# Redesigning a minibinder for glycine cleavage system H protein

The target was glycine cleavage system H protein from Bifidobacteriaceae: MDSNEIGFDTGSATDGGVDPFGSPSADSGARAGRTGIRTGKSGNTADSIDMPEELSYSEDHVWVDTSVSPAVLGITAYAADKMGSLVYIDFPAEGDHVRAGDEALEVESAKAISPVPVPVDGTVRYINNAADEDPEIVNNDPYGEGWLIKIELDDDEPELLDSEQYAKIVKKQ

The starting binder was: SSRLFQEELEKAREEVLRELGKYRTEEDIKAAFLPLKKKIVKRLREFFAERGIELTDEDYYEIFKTLNEAYREAVAELKAQ

The two are predicted to dock like this:
Amino acid sequence: MDSNEIGFDTGSATDGGVDPFGSPSADSGARAGRTGIRTGKSGNTADSIDMPEELSYSEDHVWVDTSVSPAVLGITAYAADKMGSLVYIDFPAEGDHVRAGDEALEVESAKAISPVPVPVDGTVRYINNAADEDPEIVNNDPYGEGWLIKIELDDDEPELLDSEQYAKIVKKQ
Amino acid sequence: SSRLFQEELEKAREEVLRELGKYRTEEDIKAAFLPLKKKIVKRLREFFAERGIELTDEDYYEIFKTLNEAYREAVAELKAQ
């Protein structure tokens, strides 16, 4: 939905980067050195964006690991690639209660400022202090060390996409 | 960062506090902040570009930190009323 995606490009002072949540200039400037891969291979090309099958996803490019408690949440490799090297992450406070759709975090780079809507109801139990200190770990390892928050879910059955459904969202971009 | 950068950054901080101080609820402050932040960052980038200066990642870190801290100050001042 194009009307609810705030493009950093349309009033932003960052150069022509992309907002992974629907920026009109969604073409990422960086192709090398970024990967969300499980093998450690250099492979951040347009042909092989990693979308682990074991994770759940949102239309807003958020992944959630619901197989553990508290659940783990971060942004996808696709989103991290579109943002370019992150410079700042604006985290919620530990203990905050969030509802699905809340823009509980923001990720910020020279290219873009992007809210991160959480897709689940729950209580923030941990923020990733390593990512706070070095936001580029989100670009380098979005599904591993690059997690953002851990949330104790209110509901065991959040409504999320599987990897195949999310891949269709990415293709529309 | 240069003295000019620090002066412009302080003006930006003051602008956030002034503009967000107009609102009566945390929800309104939050809704107003994102567009204000984007406007300020764009203006700072243009201001320095006109002077031949390209902002670095460290400059953007200082900008984001300053603006986000000012936002938290505005919310805290509202809650203290």
């Amino acid at each position: 939905m194009d009307s609810n995606e705030i493009g950093f490009d349309t009033g932003s002072a960052t150069d022509g980067g992309v907002d992974p949540f629907g920026s009109p200039s969604a073409d990422s400037g960086a192709r090398a050195g970024r990967t969300g891969i499980r093998t450690g291979k250099s492979g951040n090309t347009a042909d092989s964006i990693d979308m682990p099958e074991e994770l759940s996803y949102s239309e807003d490019h958020v992944w959630v690991d619901t197989s553990v408690s508290p659940a783990v949440l971060g942004i996808t490799a696709y989103a991290a690639d579109k943002m370019g090297s992150l410079v700042y992450i604006d985290f919620p406070a530990e203990g905050d209660h969030v509802r699905a759709g809340d823009e509980a975090l923001e990720v910020e780079s020279a290219k873009a400022i992007s809210p991160v809507p959480v897709p689940v109801d729950g209580t923030v139990r941990y923020i990733n202090n390593a990512a706070d200190e070095d936001p580029e770990i989100v670009n380098n390892d979005p599904y591993g060390e690059g997690w953002l928050i851990k949330i104790e879910l209110d509901d065991d059955e959040p409504e999320l996409l599987d990897s195949e459904q999310y891949a269709k969202i990415v293709k529309k971009q | 960062s240069s003295r000019l950068f620090q002066e412009e950054l302080e003006k930006a901080r003051e602008e956030v506090l002034r503009e967000l101080g107009k609102y009566r609820t945390e929800e309104d402050i939050k809704a107003a902040f994102l567009p204000l932040k984007k406007k300020i960052v764009k203006r700072l980038r243009e201001f320095f570009a006109e002077r031949g200066i390209e902002l670095t990642d460290e400059d953007y870190y200082e900008i984001f930190k300053t603006l986000n801290e000012a936002y938290r100050e505005a919310v805290a001042e509202l809650k203290a009323q």

All structures and binding effects here were predicted rather than measured, and experiments might disagree.

## Side chains on helices 2 and 3

The first variant, Lys42→Glu + Arg45→Glu, made the modelled interaction much weaker. On binder helix 2, Lys42 had rested against target Ser12, while Arg45 grazed target Ala13. The variant could not be placed reliably, perhaps because two charge reversals suited this acidic target poorly in the starting arrangement.

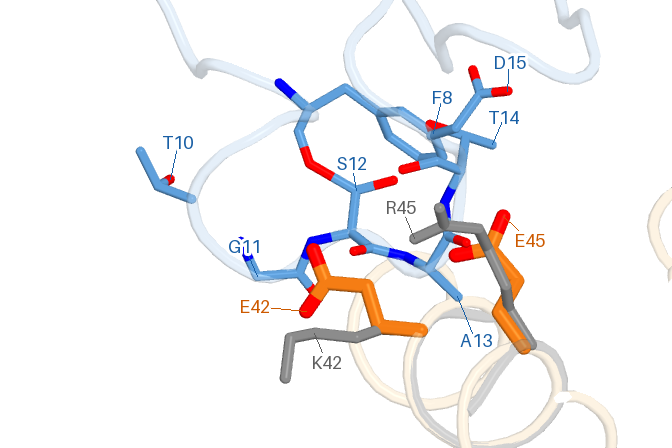
Lys42→Glu + Arg45→Glu overlaid on the earlier pose, with old side chains gray, new ones orange and target residues, including Ser12 and Ala13, blue. The close-ups each come from a single predicted structure, whose polar contacts are dashed; only those that persist from model to model count as bonds in the text.

Lys42→Phe + Tyr61→Lys strengthened the modelled interaction and became the current lead. On helix 3, Tyr61 had lain against target Val87 and Tyr88. In the shifted pose, Lys61 kept the Val87 contact and hydrogen-bonded to the backbone of target Glu133, while Phe42 found no steady partner. The new bond may have helped, but neither change was tested alone.

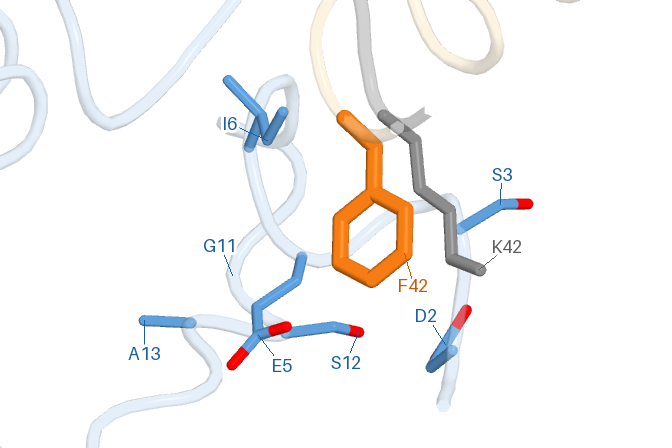
Lys42→Phe, shown with target Ile6, Ser12 and Ala13.

With Arg45→Met + Arg72→Lys, the modelled interaction got weaker. The binder shifted and position 45 lost its contact with target Ile6, whereas Lys72 preserved the salt bridge from helix 3 to target Asp90. That points tentatively to position 45.

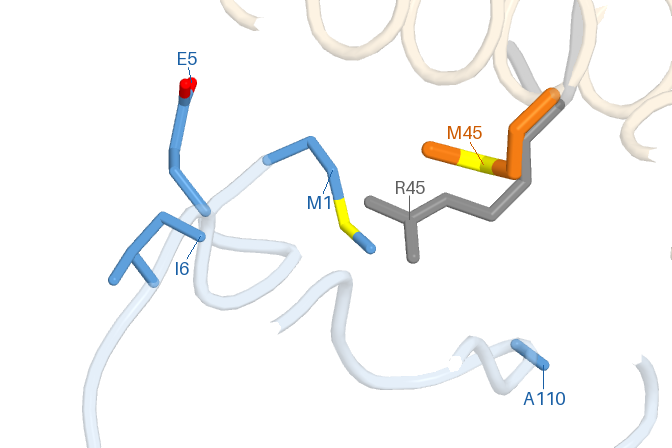
Arg45→Met, shown with target Ile6 and Ala110.

Asp57→Ser + Phe64→Ser weakened the modelled interaction greatly. On helix 3, Asp57 had touched target Val87, and Phe64 had nestled among target Val87, Tyr88, Glu108, Ser109 and Ile113. A small, polar serine cannot fill a ring's space, which probably explains why no dependable pose emerged.

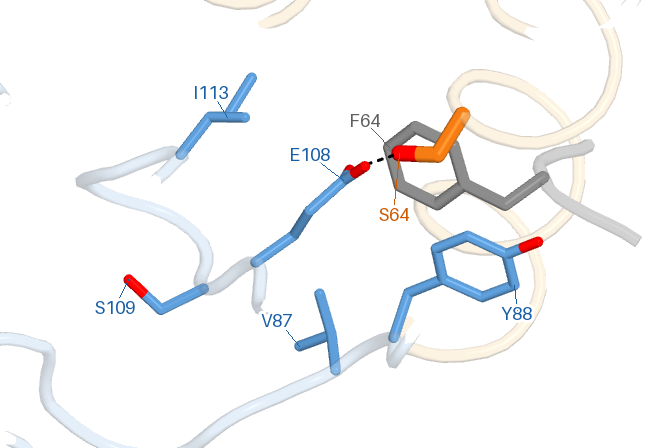
Phe64→Ser, shown with target Val87, Tyr88 and Ile113.

## The interface lysines and their neighbours

Lys37→Asp + Lys61→Phe left the modelled interaction far weaker, with no clear placement. On helix 2, Lys37 had formed salt bridges to target Glu106 and Glu108 while leaning on target Ile113. Aspartate would be expected to repel those glutamates, and a phenylalanine side chain could not donate Lys61's hydrogen bond.

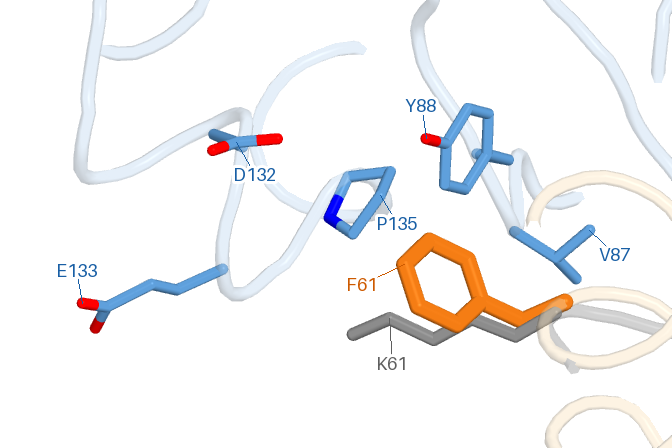
Lys61→Phe overlaid on the earlier pose, with target Val87, Tyr88 and Glu133.

A much weaker modelled interaction followed Arg45→Ala + Tyr60→Met. As the binder moved, position 45 lost target Ile6. Tyr60, on helix 3, had sat against target Ala110, but methionine only brushed that residue and target Val87 and Ser109. Both changes may have loosened the fit.

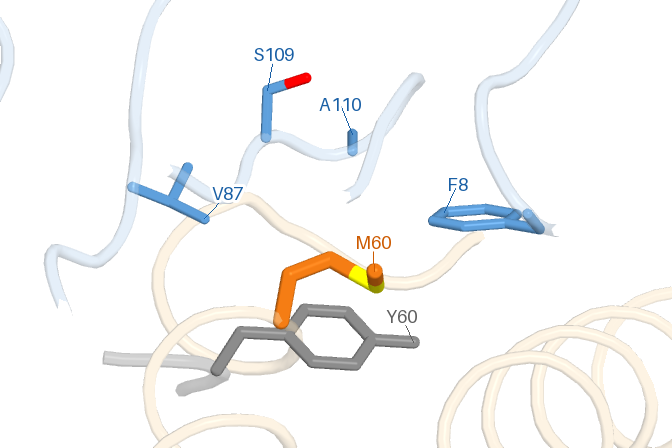
Tyr60→Met, shown with target Val87, Ser109 and Ala110.

Lys37→Val + Phe42→Met sharply weakened the modelled interaction, leaving the pose uncertain. Phe42 had no steady contact to lose, so Lys37's missing salt bridges were the likelier cause. Because valine is neutral, this suggested that losing the positive charge was costly even without reversing it.

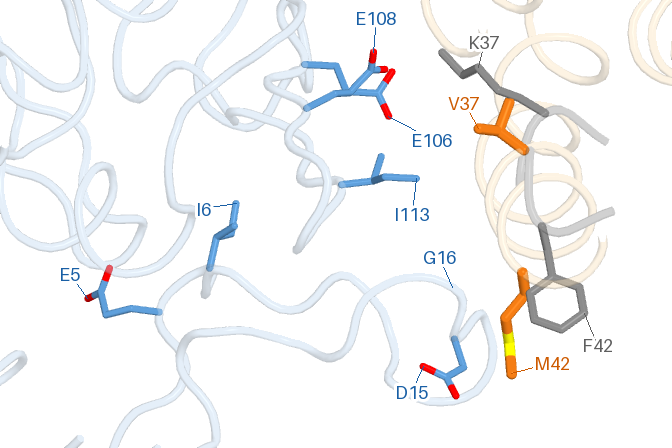
Lys37→Val + Phe42→Met, shown with target Glu106, Glu108 and Ile113.

For Lys38→Tyr + Lys65→Leu, the modelled interaction was far weaker. Lys38 on helix 2 had lain against target Ile113, and Lys65 on helix 3 against target Tyr88. Lysine offers a flexible hydrocarbon stem as well as a charge, and without a trustworthy pose it was unclear which mattered.

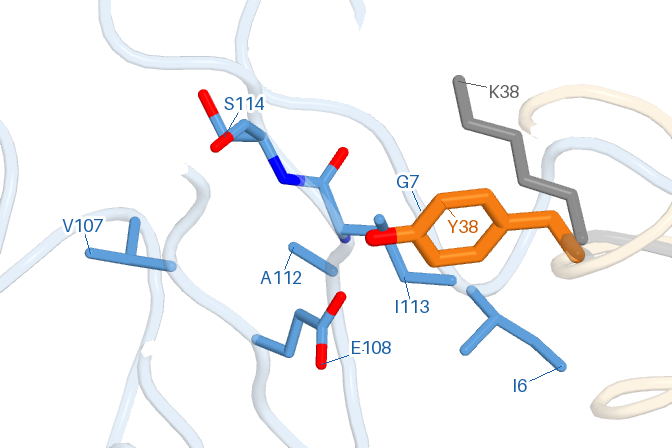
Lys38→Tyr overlaid on the earlier pose, with target Glu108 and Ile113.

Asp57→Leu + Lys61→Met made the modelled interaction much weaker and gave no convincing pose. Both original residues had touched target Val87. Leucine removed a negative charge near target Glu136, but any relief was apparently outweighed, possibly by the loss of Lys61's charge and hydrogen bond.

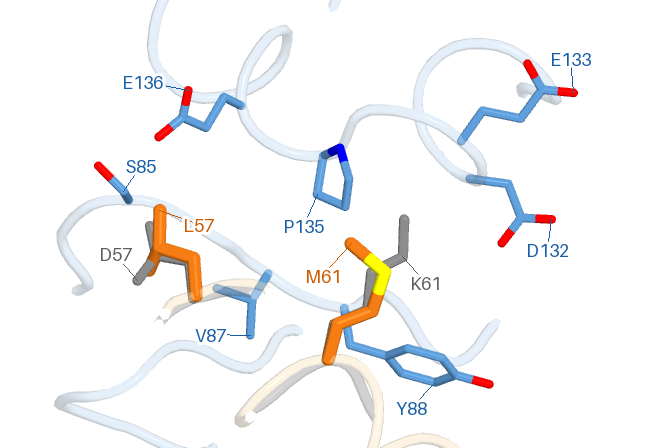
Asp57→Leu + Lys61→Met overlaid on the earlier pose, with target Val87, Glu133 and Glu136.

Val41→Tyr + Phe42→Arg, both on helix 2, weakened the modelled interaction. Val41 had only skimmed target Ile113, whereas tyrosine pressed against target Ala110 and Ile113 and hydrogen-bonded to the target backbone at Ala110 and Ala112. Arg42 grazed target Asp15. However, the binder shifted and Lys61 lost its bond to target Glu133, so local gains may have cost more elsewhere.

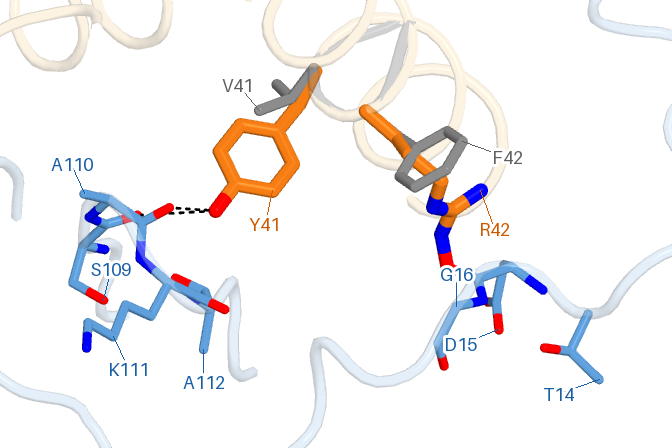
Val41→Tyr + Phe42→Arg with the old binder overlaid on the new pose, beside target Asp15, Ala110 and Ala112.

## Along helix 3 and across to helix 2

Tyr60→Phe + Tyr71→Lys made the modelled interaction stronger, and both changes joined the current lead. Phe60 kept the contact with target Ala110 without needing a hydroxyl. Tyr71 had lacked a steady partner, but lysine formed a salt bridge to target Asp90. The pose also shifted, and binder Arg45 gained a hydrogen bond to the Ala110 backbone. Either new contact could have contributed.

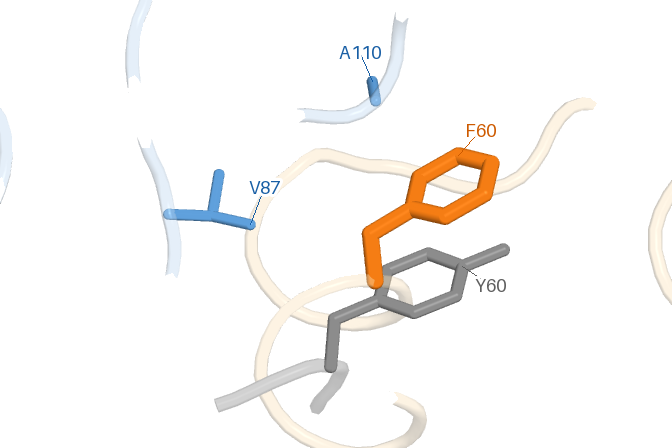
Tyr60→Phe, shown with target Val87 and Ala110.

With Leu34→Arg + Phe64→Asp, the modelled interaction became far weaker and no reliable pose remained. Leu34 on helix 2 had rested on target Pro115. Both changes put charges where nonpolar side chains had fitted, and Asp64 would probably also repel target Glu108.

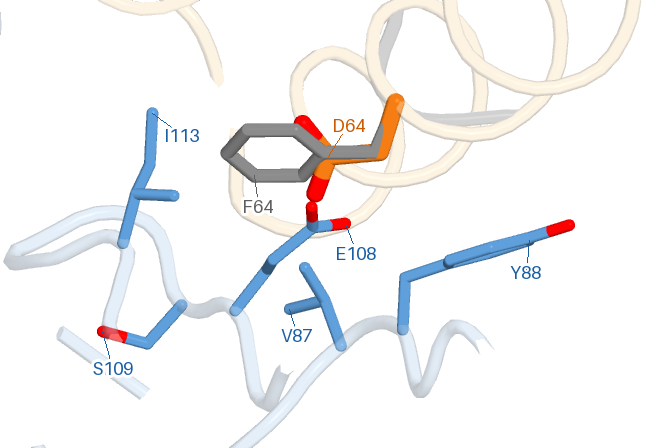
Phe64→Asp overlaid on the earlier pose, with target Tyr88, Glu108 and Ile113.

Leu34→Met + Asp57→Tyr greatly weakened the modelled interaction. Met34 traded target Pro115 for Glu106 and Ile113. Tyr57 spread across target Ser85, Leu86, Val87 and Glu136, hydrogen-bonding to the Leu86 backbone. Meanwhile the binder moved and its Phe64 lost target Ser109, suggesting that the added contacts disturbed a better central fit.

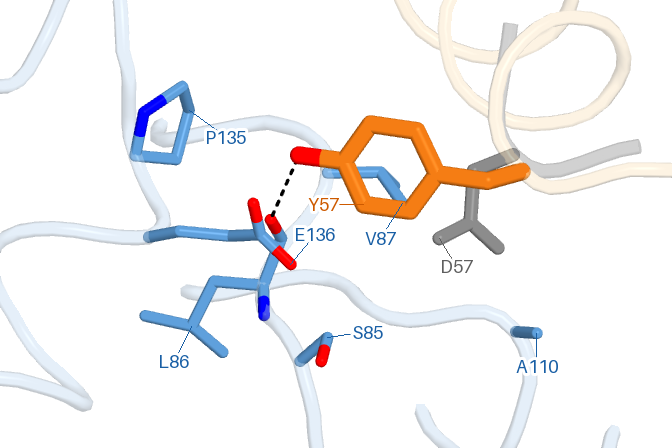
Asp57→Tyr, shown with target Ser85, Leu86, Val87 and Glu136.

Pro35→Thr + Asn68→Ile gave a much weaker modelled interaction and an unresolved pose. Asn68 had touched target Tyr88 and Asp90 and hydrogen-bonded to target Glu108, a bond isoleucine's side chain cannot make. Pro35 had no steady target contact, though replacing it might have reshaped helix 2.

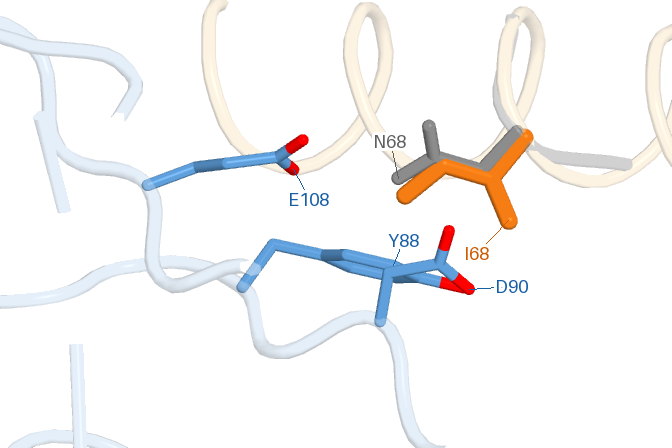
Asn68→Ile overlaid on the earlier pose, with target Tyr88, Asp90 and Glu108.

After Phe33→Met + Arg72→Trp, the modelled interaction was stronger, making this variant the current lead. The pose shifted, and Trp72, whose ring carries an NH donor, replaced the salt bridge to target Asp90 with a hydrogen bond. Position 33 on helix 2 had no steady target contact before or after. These contacts did not readily explain the gain.

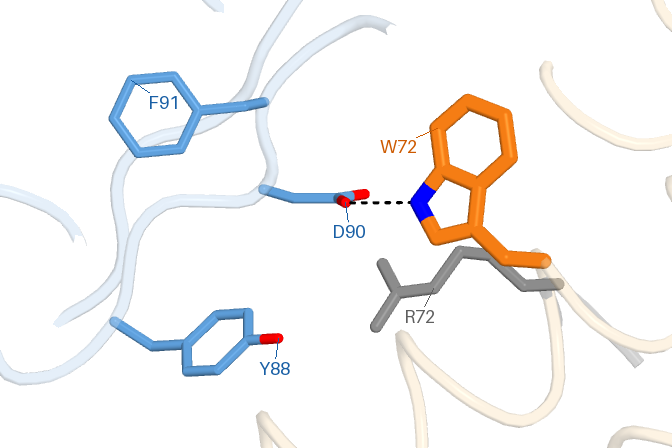
Arg72→Trp, shown with target Tyr88, Asp90 and Phe91.

## Binder positions 42, 45 and 64

Phe42→Glu + Arg45→Glu left the modelled interaction essentially unchanged, and the current lead was kept. Neither glutamate engaged the target steadily, so Arg45's bond to target Ala110 appeared dispensable here. The same two glutamates had fared very badly in the starting binder, a reminder that effects can depend on the surrounding design.

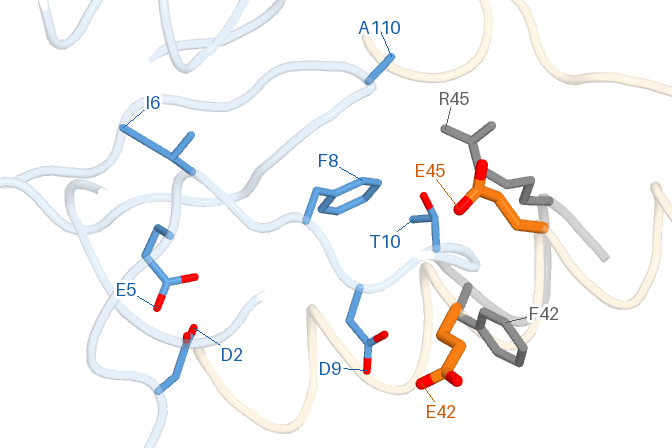
Phe42→Glu + Arg45→Glu, shown with target Ile6, Asp9 and Ala110.

Phe42→Lys + Phe64→Met made the modelled interaction much weaker. Position 42 still had no steady partner. In a shifted pose, Met64 retained target Tyr88, Glu108 and Ile113 but lost Val87 and Ser109. The site seemed to need the ring's breadth as well as its nonpolar character.

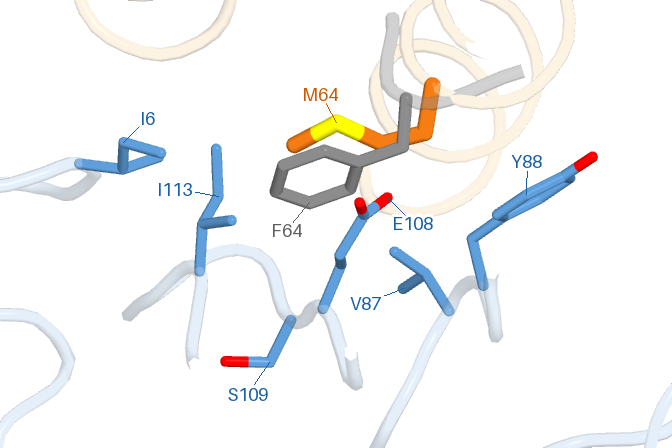
Phe64→Met, shown with target Val87, Tyr88, Ser109 and Ile113.

## The whole interface

The best design carried Phe33→Met + Lys42→Phe + Tyr60→Phe + Tyr61→Lys + Tyr71→Lys + Arg72→Trp. It had a confidently predicted interface and a far stronger modelled interaction than the starting binder.

Its sequence was: SSRLFQEELEKAREEVLRELGKYRTEEDIKAAMLPLKKKIVFRLREFFAERGIELTDEDFKEIFKTLNEAKWEAVAELKAQ

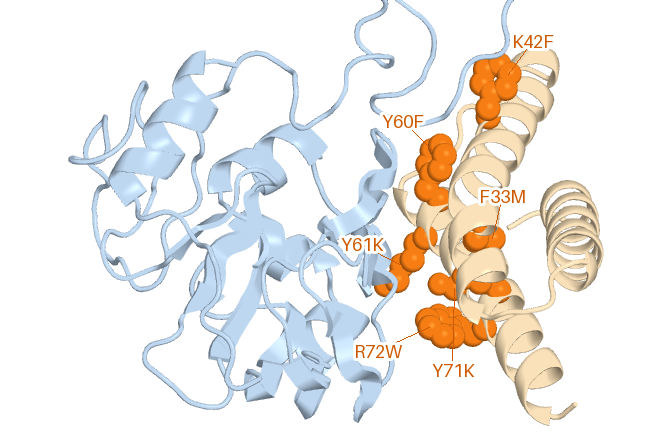
The final complex, with the target pale blue, the binder pale orange and side chains that differ from the start as orange spheres.

The predictions favored a nonpolar centre on the binder: Phe64 against the target strands bearing Val87, Tyr88 and Ile113, flanked by Phe60 on target Ala110 and Leu34 on target Pro115. Binder Lys61 and Lys65 lay against target Val87 and Tyr88, although Lys61's earlier hydrogen bond was absent from the final model.

Around that centre, they favored positive charges and hydrogen-bond donors facing the target's acids. Binder Lys37 paired with target Glu106 and Glu108, Lys38 with target Asp9, Asn68 with target Glu108, and both Lys71 and Trp72 with target Asp90.

The predictions disfavored variants that removed the ring at binder position 60 or 64, the positive charge at 37 or 61, or the amide at 68, as well as those adding bulk at 41 or 57, even when new contacts formed. Because changes always came in pairs, each of these preferences remains an inference.